User: What surface does this minibinder cover on its target, a nuclear transport factor 2 family protein from Alteromonadales?

Target: MSLTAATQTSLCNQFVDLYARLNRSNITELGSLYDNDVEFIDPLHHISGLNSLTTYFENLYANVKSIQFEIHHQVELSNEAFLYWTMLLEHPKLNRGEPIEVSGHTHLRFAHKIHYHRDYFDSGQMLYQHLPMLGSAIRYINSKVGQ

Starting binder: GKKTIRELIEDYIRTEKPDIASDPEYLEIFVDIEEAVYEKLGLTDDDVEIILEAAAAGDYDDGYSPILARALYDVLFN

Predicted structure:
Amino acid sequence: MSLTAATQTSLCNQFVDLYARLNRSNITELGSLYDNDVEFIDPLHHISGLNSLTTYFENLYANVKSIQFEIHHQVELSNEAFLYWTMLLEHPKLNRGEPIEVSGHTHLRFAHKIHYHRDYFDSGQMLYQHLPMLGSAIRYINSKVGQ
Amino acid sequence: GKKTIRELIEDYIRTEKPDIASDPEYLEIFVDIEEAVYEKLGLTDDDVEIILEAAAAGDYDDGYSPILARALYDVLFN
């Protein structure tokens, strides 16, 4: 028995297609994928609503040279999907502006549009591996500001 | 008085990270980021001095701090 592969018109394929071409000029296209009341969660943020999500992406994309996603594997079920990716990030202040590779995955829940999006990735891989002193700050901050 | 947070960071980098210090533009970027993060977290000059002394002694933590990670994100992407 074989299952029909998802078409490029499925919501999951539309998600992959948009994220492959997302840039600071087309952030408003997120409205084609996400419900107005979407919950978007990553290791650093919990964002409620499409308007807040759009602002979050506008700030993110305004501050980088580029972001590119490569989707390696996707599993689509009736009303949810799991996507495994590598992000290539170029930020002028990190890694001398050279590409940073961040591995992660996304859990989506949807009906007609996405109402739940959760990213899982290592913020050290994205952020503090590239800064010389913040590792020692982690120990002090954890002891000073509590758990 | 005492050295400012910025002066403390610069002195540390020049002493302990000469490959970064040899590039003045790169040095300024790192000092700006570190200072902004510490200020966002409300750390005092005394706090920063303790952190930098631990770093100079090789007392690093490879762990995760969600408070630090969020502050750093805000400095870099907002």

Reply: It covers a largely hydrophobic stretch of the target from M126 to K144, plus patches around H45, L60 and H91. All structures and effects on binding here are computed, from a model's assessment of the interface, rather than measured.

User: What does Y to S at position 64 do? That binder loop tyrosine rests against the target's Y128.

Reply: The candidate ranks about the same, so the starting binder remains the working design. Serine gives up the packing, while its backbone hydrogen-bonds to the target's N142. The ring seems dispensable.

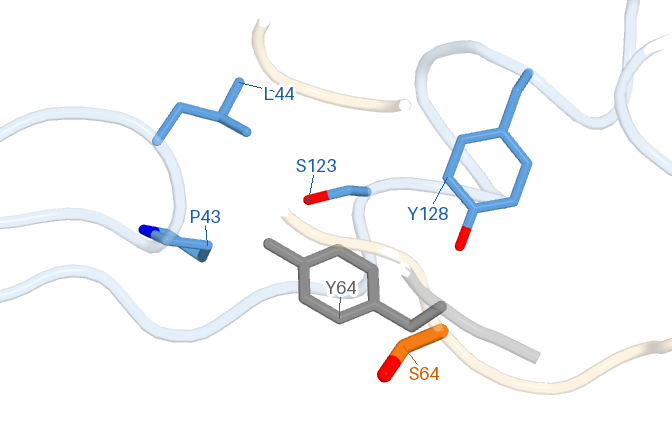
Y to S at position 64 near target Y128, with the old side chain gray, the new one orange and target residues blue. Each close-up shows one of several predicted models, with close polar atoms joined by dashes; some don't hold up in repeat predictions, and the text doesn't count them.

User: How about Y to E at position 26 with Y to F at position 73? The tyrosines touch the target's R96 and its L44, H45 and Y56, respectively.

Reply: Predicted affinity is essentially unchanged, and neither is kept. Glutamate still lies against R96, and phenylalanine additionally reaches the target's L60 and L127. Neither hydroxyl appears essential.

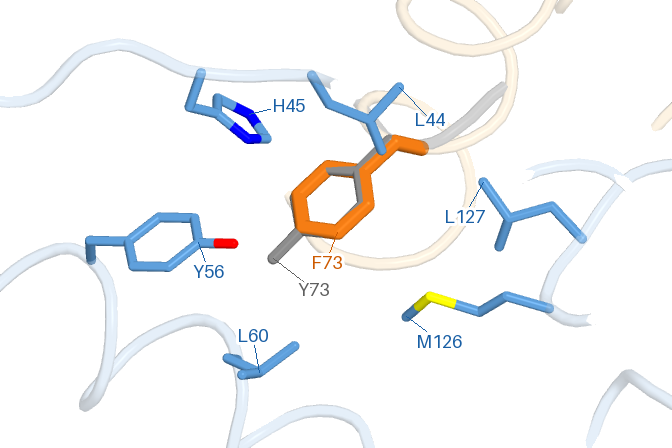
Y to F at position 73, with target L44, H45, Y56, L60 and L127.

User: And Y to K at position 60 with F to T at position 77? The loop tyrosine meets the target's G135 and R139. F77, in helix 5, nestles among the target's L60, V64, H91, M126 and L127.

Reply: This pair ranks worse. Lysine only grazes the target's S136, and threonine touches just its N63. Emptying the hydrophobic pocket is a likely cost, though the lost loop contacts may matter too.

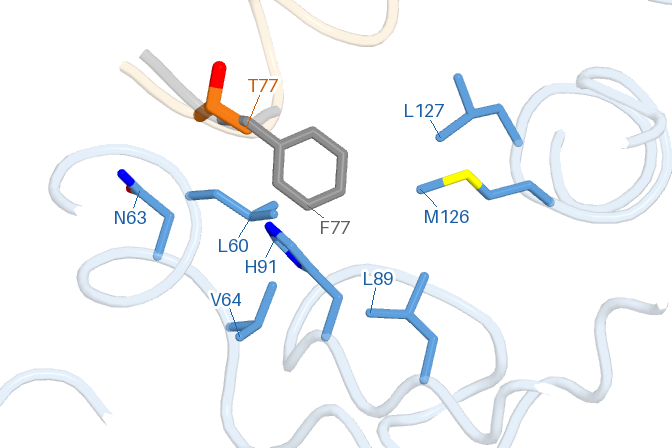
F to T at position 77, with target L60, N63, V64, H91 and M126.

User: What if Y to E at position 26 comes with E to H at position 34? Both are in helix 3, with Y26 on the target's R96 and E34 on its M133 and L134.

Reply: Predicted affinity is higher, and this becomes the working design. E26 stays on R96, while H34 lies against the target's L131 and M133. A mostly neutral ring plausibly suits that greasy patch better than a carboxylate, but neither mutation is tested alone.

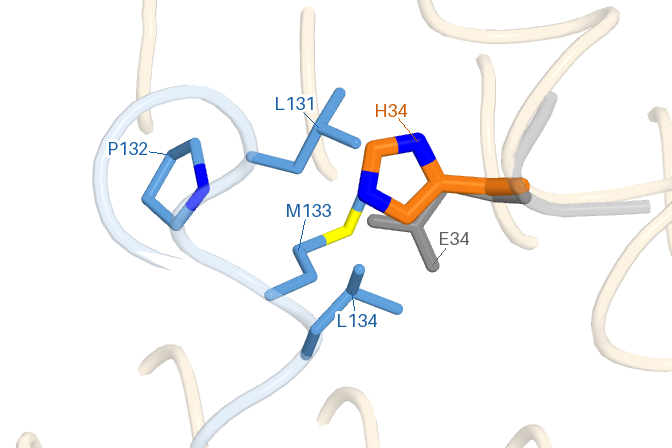
E to H at position 34, with target L131, P132, M133 and L134.

User: Does R to A at position 14 matter? That helix 1 arginine has no lasting contact with the target.

Reply: The ranking holds level, and arginine stays. Alanine makes no lasting contact either, as fits a position outside the interface.

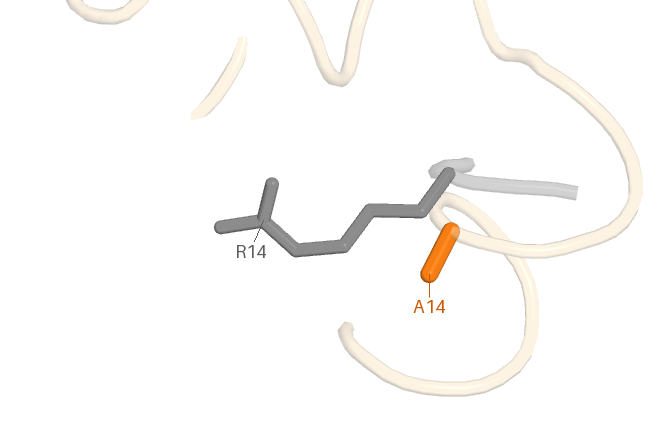
R to A at position 14, with no target residue close enough to draw.

User: What about F to I at position 30 with Y to F at position 73? F30, in helix 3, covers the target's L131 and P132, and Y73 its L44, H45 and Y56.

Reply: The candidate ranks higher, so both join the working design. Isoleucine keeps only P132, while phenylalanine adds the target's L60. Shedding a hydroxyl may suit that nonpolar site, but the same swap was in a neutral pair earlier, so the credit is unsettled.

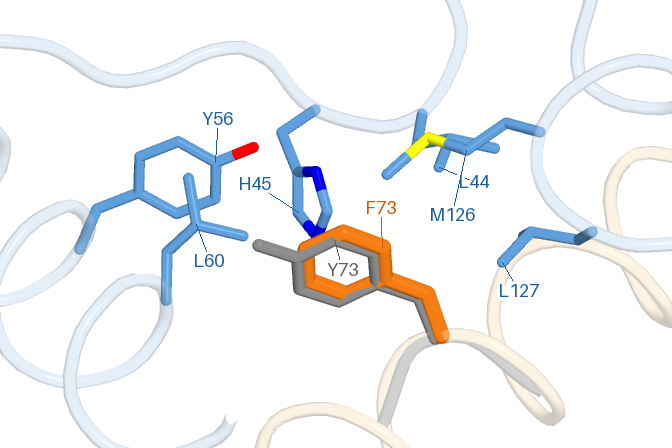
Y to F at position 73, with target Y56, L60, L44 and H45.

User: And D to E at position 19 with F to S at position 77? D19, in helix 2, brushes the target's R96, while F77 contacts its L60, V64, H91 and M126.

Reply: Predicted affinity is far lower. Glutamate still only brushes R96, but serine loses all the ring's packing, retaining a backbone hydrogen bond to the target's N63. As with threonine, a small polar side chain probably leaves the pocket unfilled.

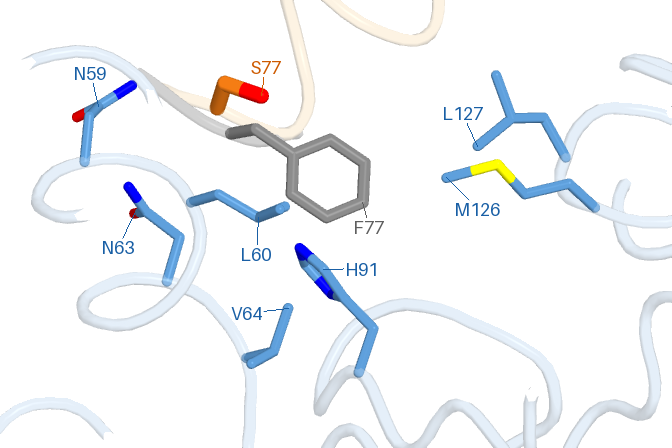
F to S at position 77, with target L60, N63, V64, H91 and M126.

User: How does D to P at position 19 fare with D to E at position 47? D19 skims the target's R96. D47, in helix 4, hydrogen-bonds to its Y140 and forms a salt bridge with its K144.

Reply: It ranks lower. Glutamate preserves those contacts, but proline makes no stable ones, and the binder's D23 loses its salt bridge to R96. Proline may distort helix 2, although the longer acid could also contribute.

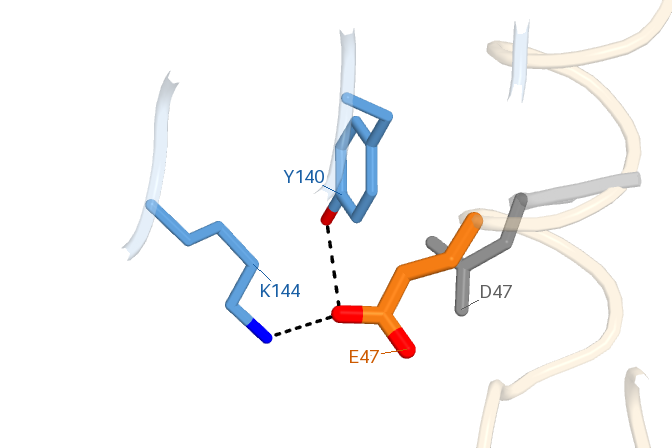
D to E at position 47, with target Y140 and K144.

User: What about I to V at position 50 with A to K at position 54? In helix 4, I50 leans on the target's Y140 and A54 hardly reaches its S136.

Reply: There is no real change in rank, and neither is adopted. Valine holds on to Y140, and lysine lies along the target's R139 and Y140. Placing like charges together may offset the added packing.

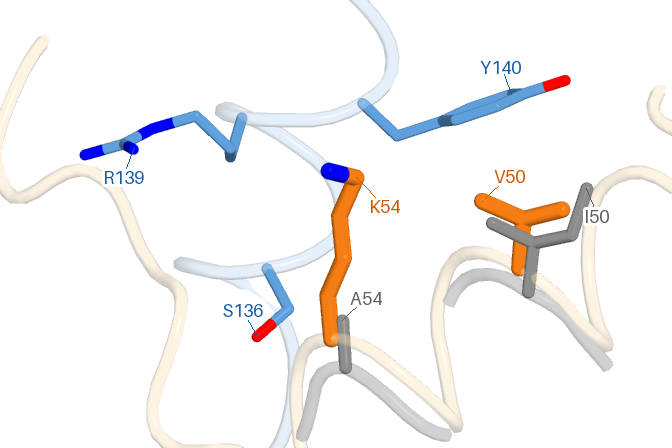
I to V at position 50 and A to K at position 54, with target S136, R139 and Y140.

User: And L to H at position 76? This helix 5 leucine sits against the target's H91 and L94, with a backbone hydrogen bond to H91.

Reply: The candidate ranks far worse. The complex cannot be placed with confidence, so there are no new contacts to trust. A rigid, polar ring presumably fits poorly in a space suited to leucine.

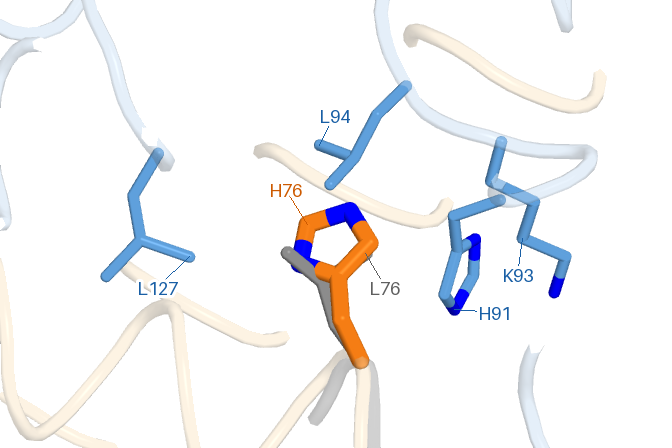
L to H at position 76, with target H91, K93, L94 and L127.

User: What does Y to D at position 64 do? In the working design, the tyrosine touches the target's Y128 and hydrogen-bonds to the backbone of its P43.

Reply: Predicted affinity is higher, and D64 is carried forward. Aspartate stays against Y128 and hydrogen-bonds to it, while its backbone bonds to the target's N142. Serine also reached N142 without any gain, so the bond to Y128 is the likelier explanation.

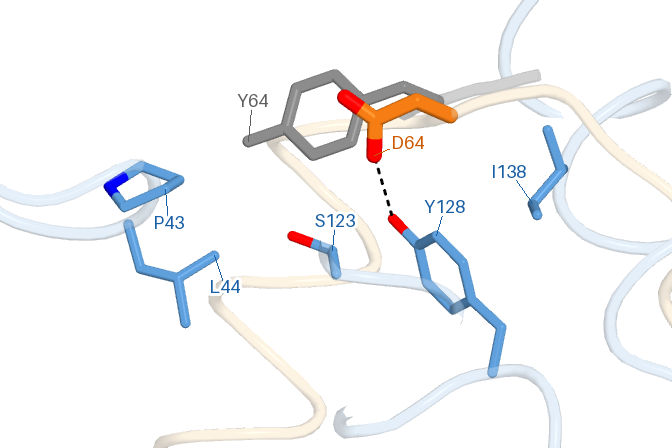
Y to D at position 64, with target P43, Y128 and I138.

User: How about R to L at position 70 with L to V at position 72, both in helix 5? R70 hydrogen-bonds to the target's H45 and L44 backbone, and L72 touches its L127 and L131.

Reply: Together they rank worse. L70 rests on H45 without those hydrogen bonds, and the shorter valine no longer reaches L131. Either loss could be responsible.

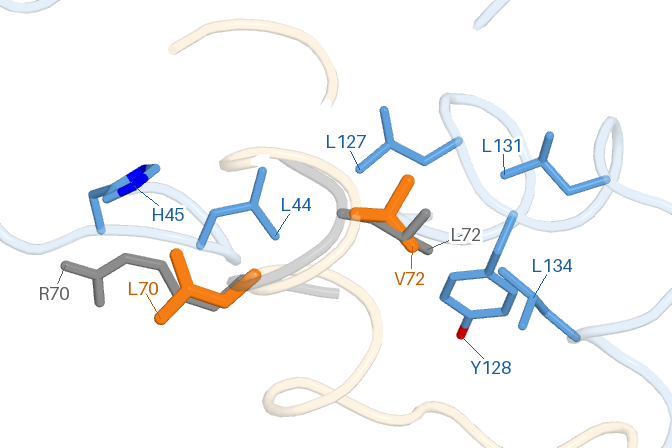
R to L at position 70 and L to V at position 72, with target L44, H45, L127 and L131.

User: And A to G at position 54, where alanine just grazes the target's S136?

Reply: Predicted affinity stays about level, so alanine remains. Glycine is just as marginal a contact, suggesting that the methyl group contributes little.

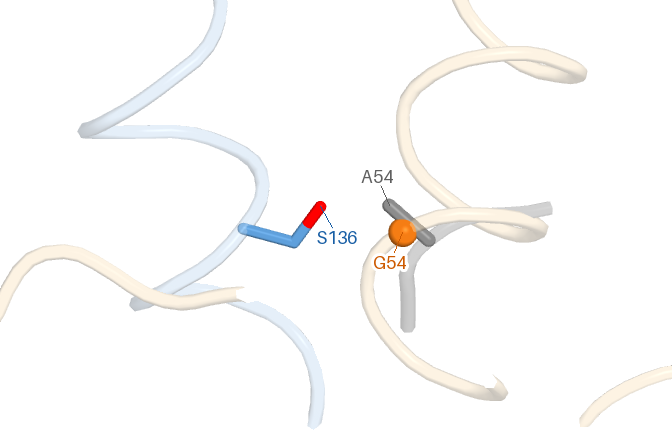
A to G at position 54, beside target S136.

User: What about D to L at position 64 with R to F at position 70? D64 hydrogen-bonds to the target's Y128 and N142, and R70 to its L44 and H45.

Reply: This candidate ranks far lower. Leucine only skims the target's S123 and Y128, and phenylalanine merely leans on H45. Both positions lose their hydrogen bonds, which nonpolar bulk apparently cannot replace.

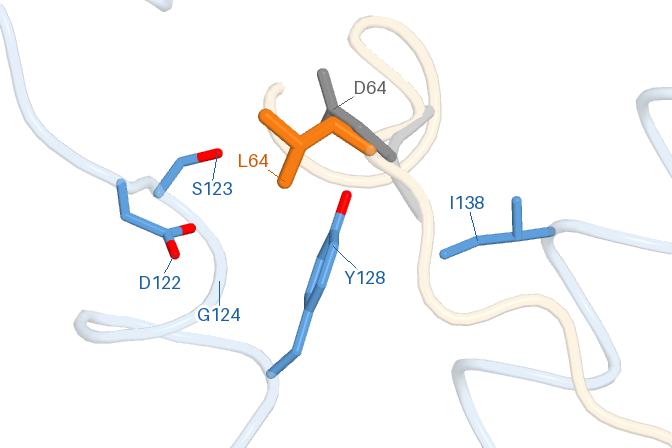
D to L at position 64, with target S123, Y128 and I138.

User: And S to N at position 65 with L to V at position 72? The loop serine touches the target's I138 and bonds to its Y128 through the backbone. L72 meets its L127 and L131.

Reply: Predicted affinity is lower. Asparagine keeps the Y128 bond and adds one to the target's N142, but leaves I138. Valine again falls short of L131, a loss shared by both valine candidates and thus a plausible cause.

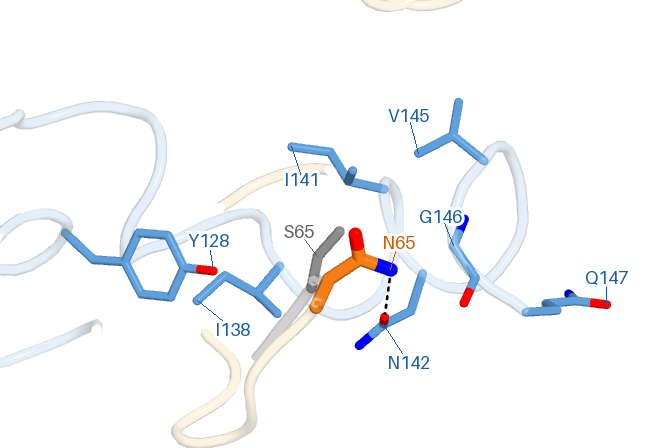
S to N at position 65, with target Y128, I138 and N142.

User: How does D to N at position 47 do with L to F at position 76? D47 engages the target's Y140 and K144, and L76 its H91 and L94.

Reply: The pair ranks much worse. Asparagine keeps Y140 but loses the K144 salt bridge. Phenylalanine spreads onto the target's K93, L127 and L131, yet touching more need not mean fitting better. Given the histidine result, crowding is plausible, though the lost charge may share the blame.

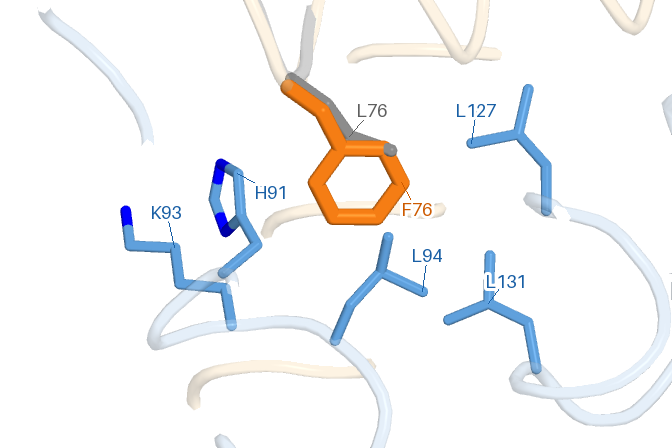
L to F at position 76, with target H91, K93, L94, L127 and L131.

User: What about H to Q at position 34 with D to S at position 64? H34 now covers the target's L131 to M133 and hydrogen-bonds to the P132 backbone. D64 bonds to its Y128 and N142.

Reply: It ranks lower. Glutamine shifts to the target's M133 and L134, and serine retains only the backbone bond to N142. Losing the P132 and Y128 hydrogen bonds probably matters, but their shares cannot be separated.

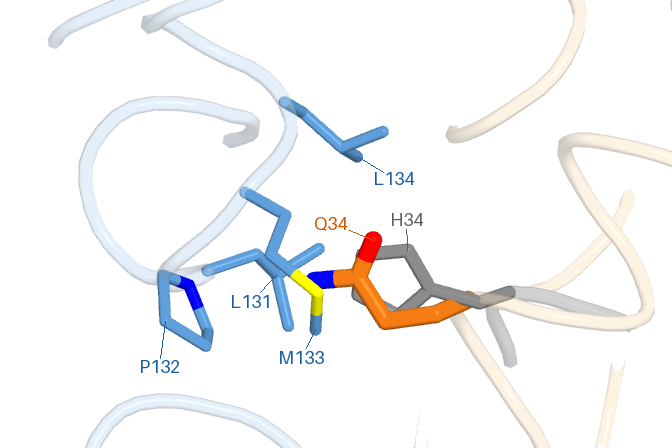
H to Q at position 34, with target L131, P132, M133 and L134.

User: Which design is best overall, and what does this target want?

Reply: The best carries E26, I30, H34, D64 and F73. It ranks far better than the start, with a confidently predicted interface.

Final binder: GKKTIRELIEDYIRTEKPDIASDPEELEIIVDIHEAVYEKLGLTDDDVEIILEAAAAGDYDDGDSPILARALFDVLFN

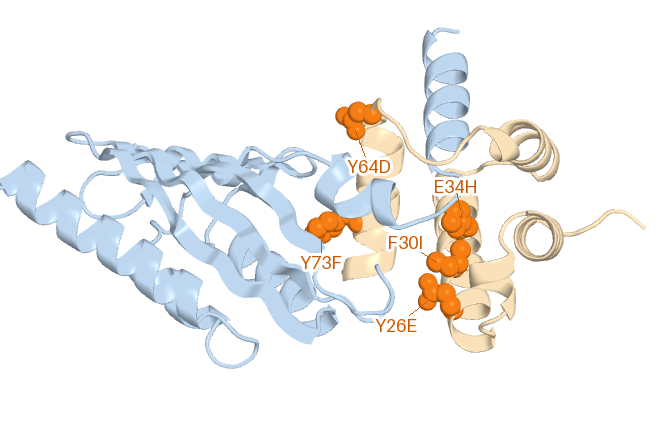
The final complex, with the target pale blue, the binder pale orange and side chains that differ from the start as orange spheres.

The predictions favor a hydrophobic helix 5 on the binder: phenylalanine at 77 and 73 around the target's L60 and M126, leucine at 76 against its H91 and L94, and leucine at 72 reaching its L131. Around that core they favor specific polar partners: aspartate at 64 for the target's Y128, histidine at 34 for its P132 backbone, arginine at 70 for its L44 and H45, and an acid at 47 for its K144. Binder positions 14 and 54 look tolerant.

The clearest thing to avoid is histidine at 76. On evidence from paired mutations, the predictions also disfavor small polar residues at 77, phenylalanine at 76, valine at 72, proline at 19, and nonpolar replacements for D64 or R70.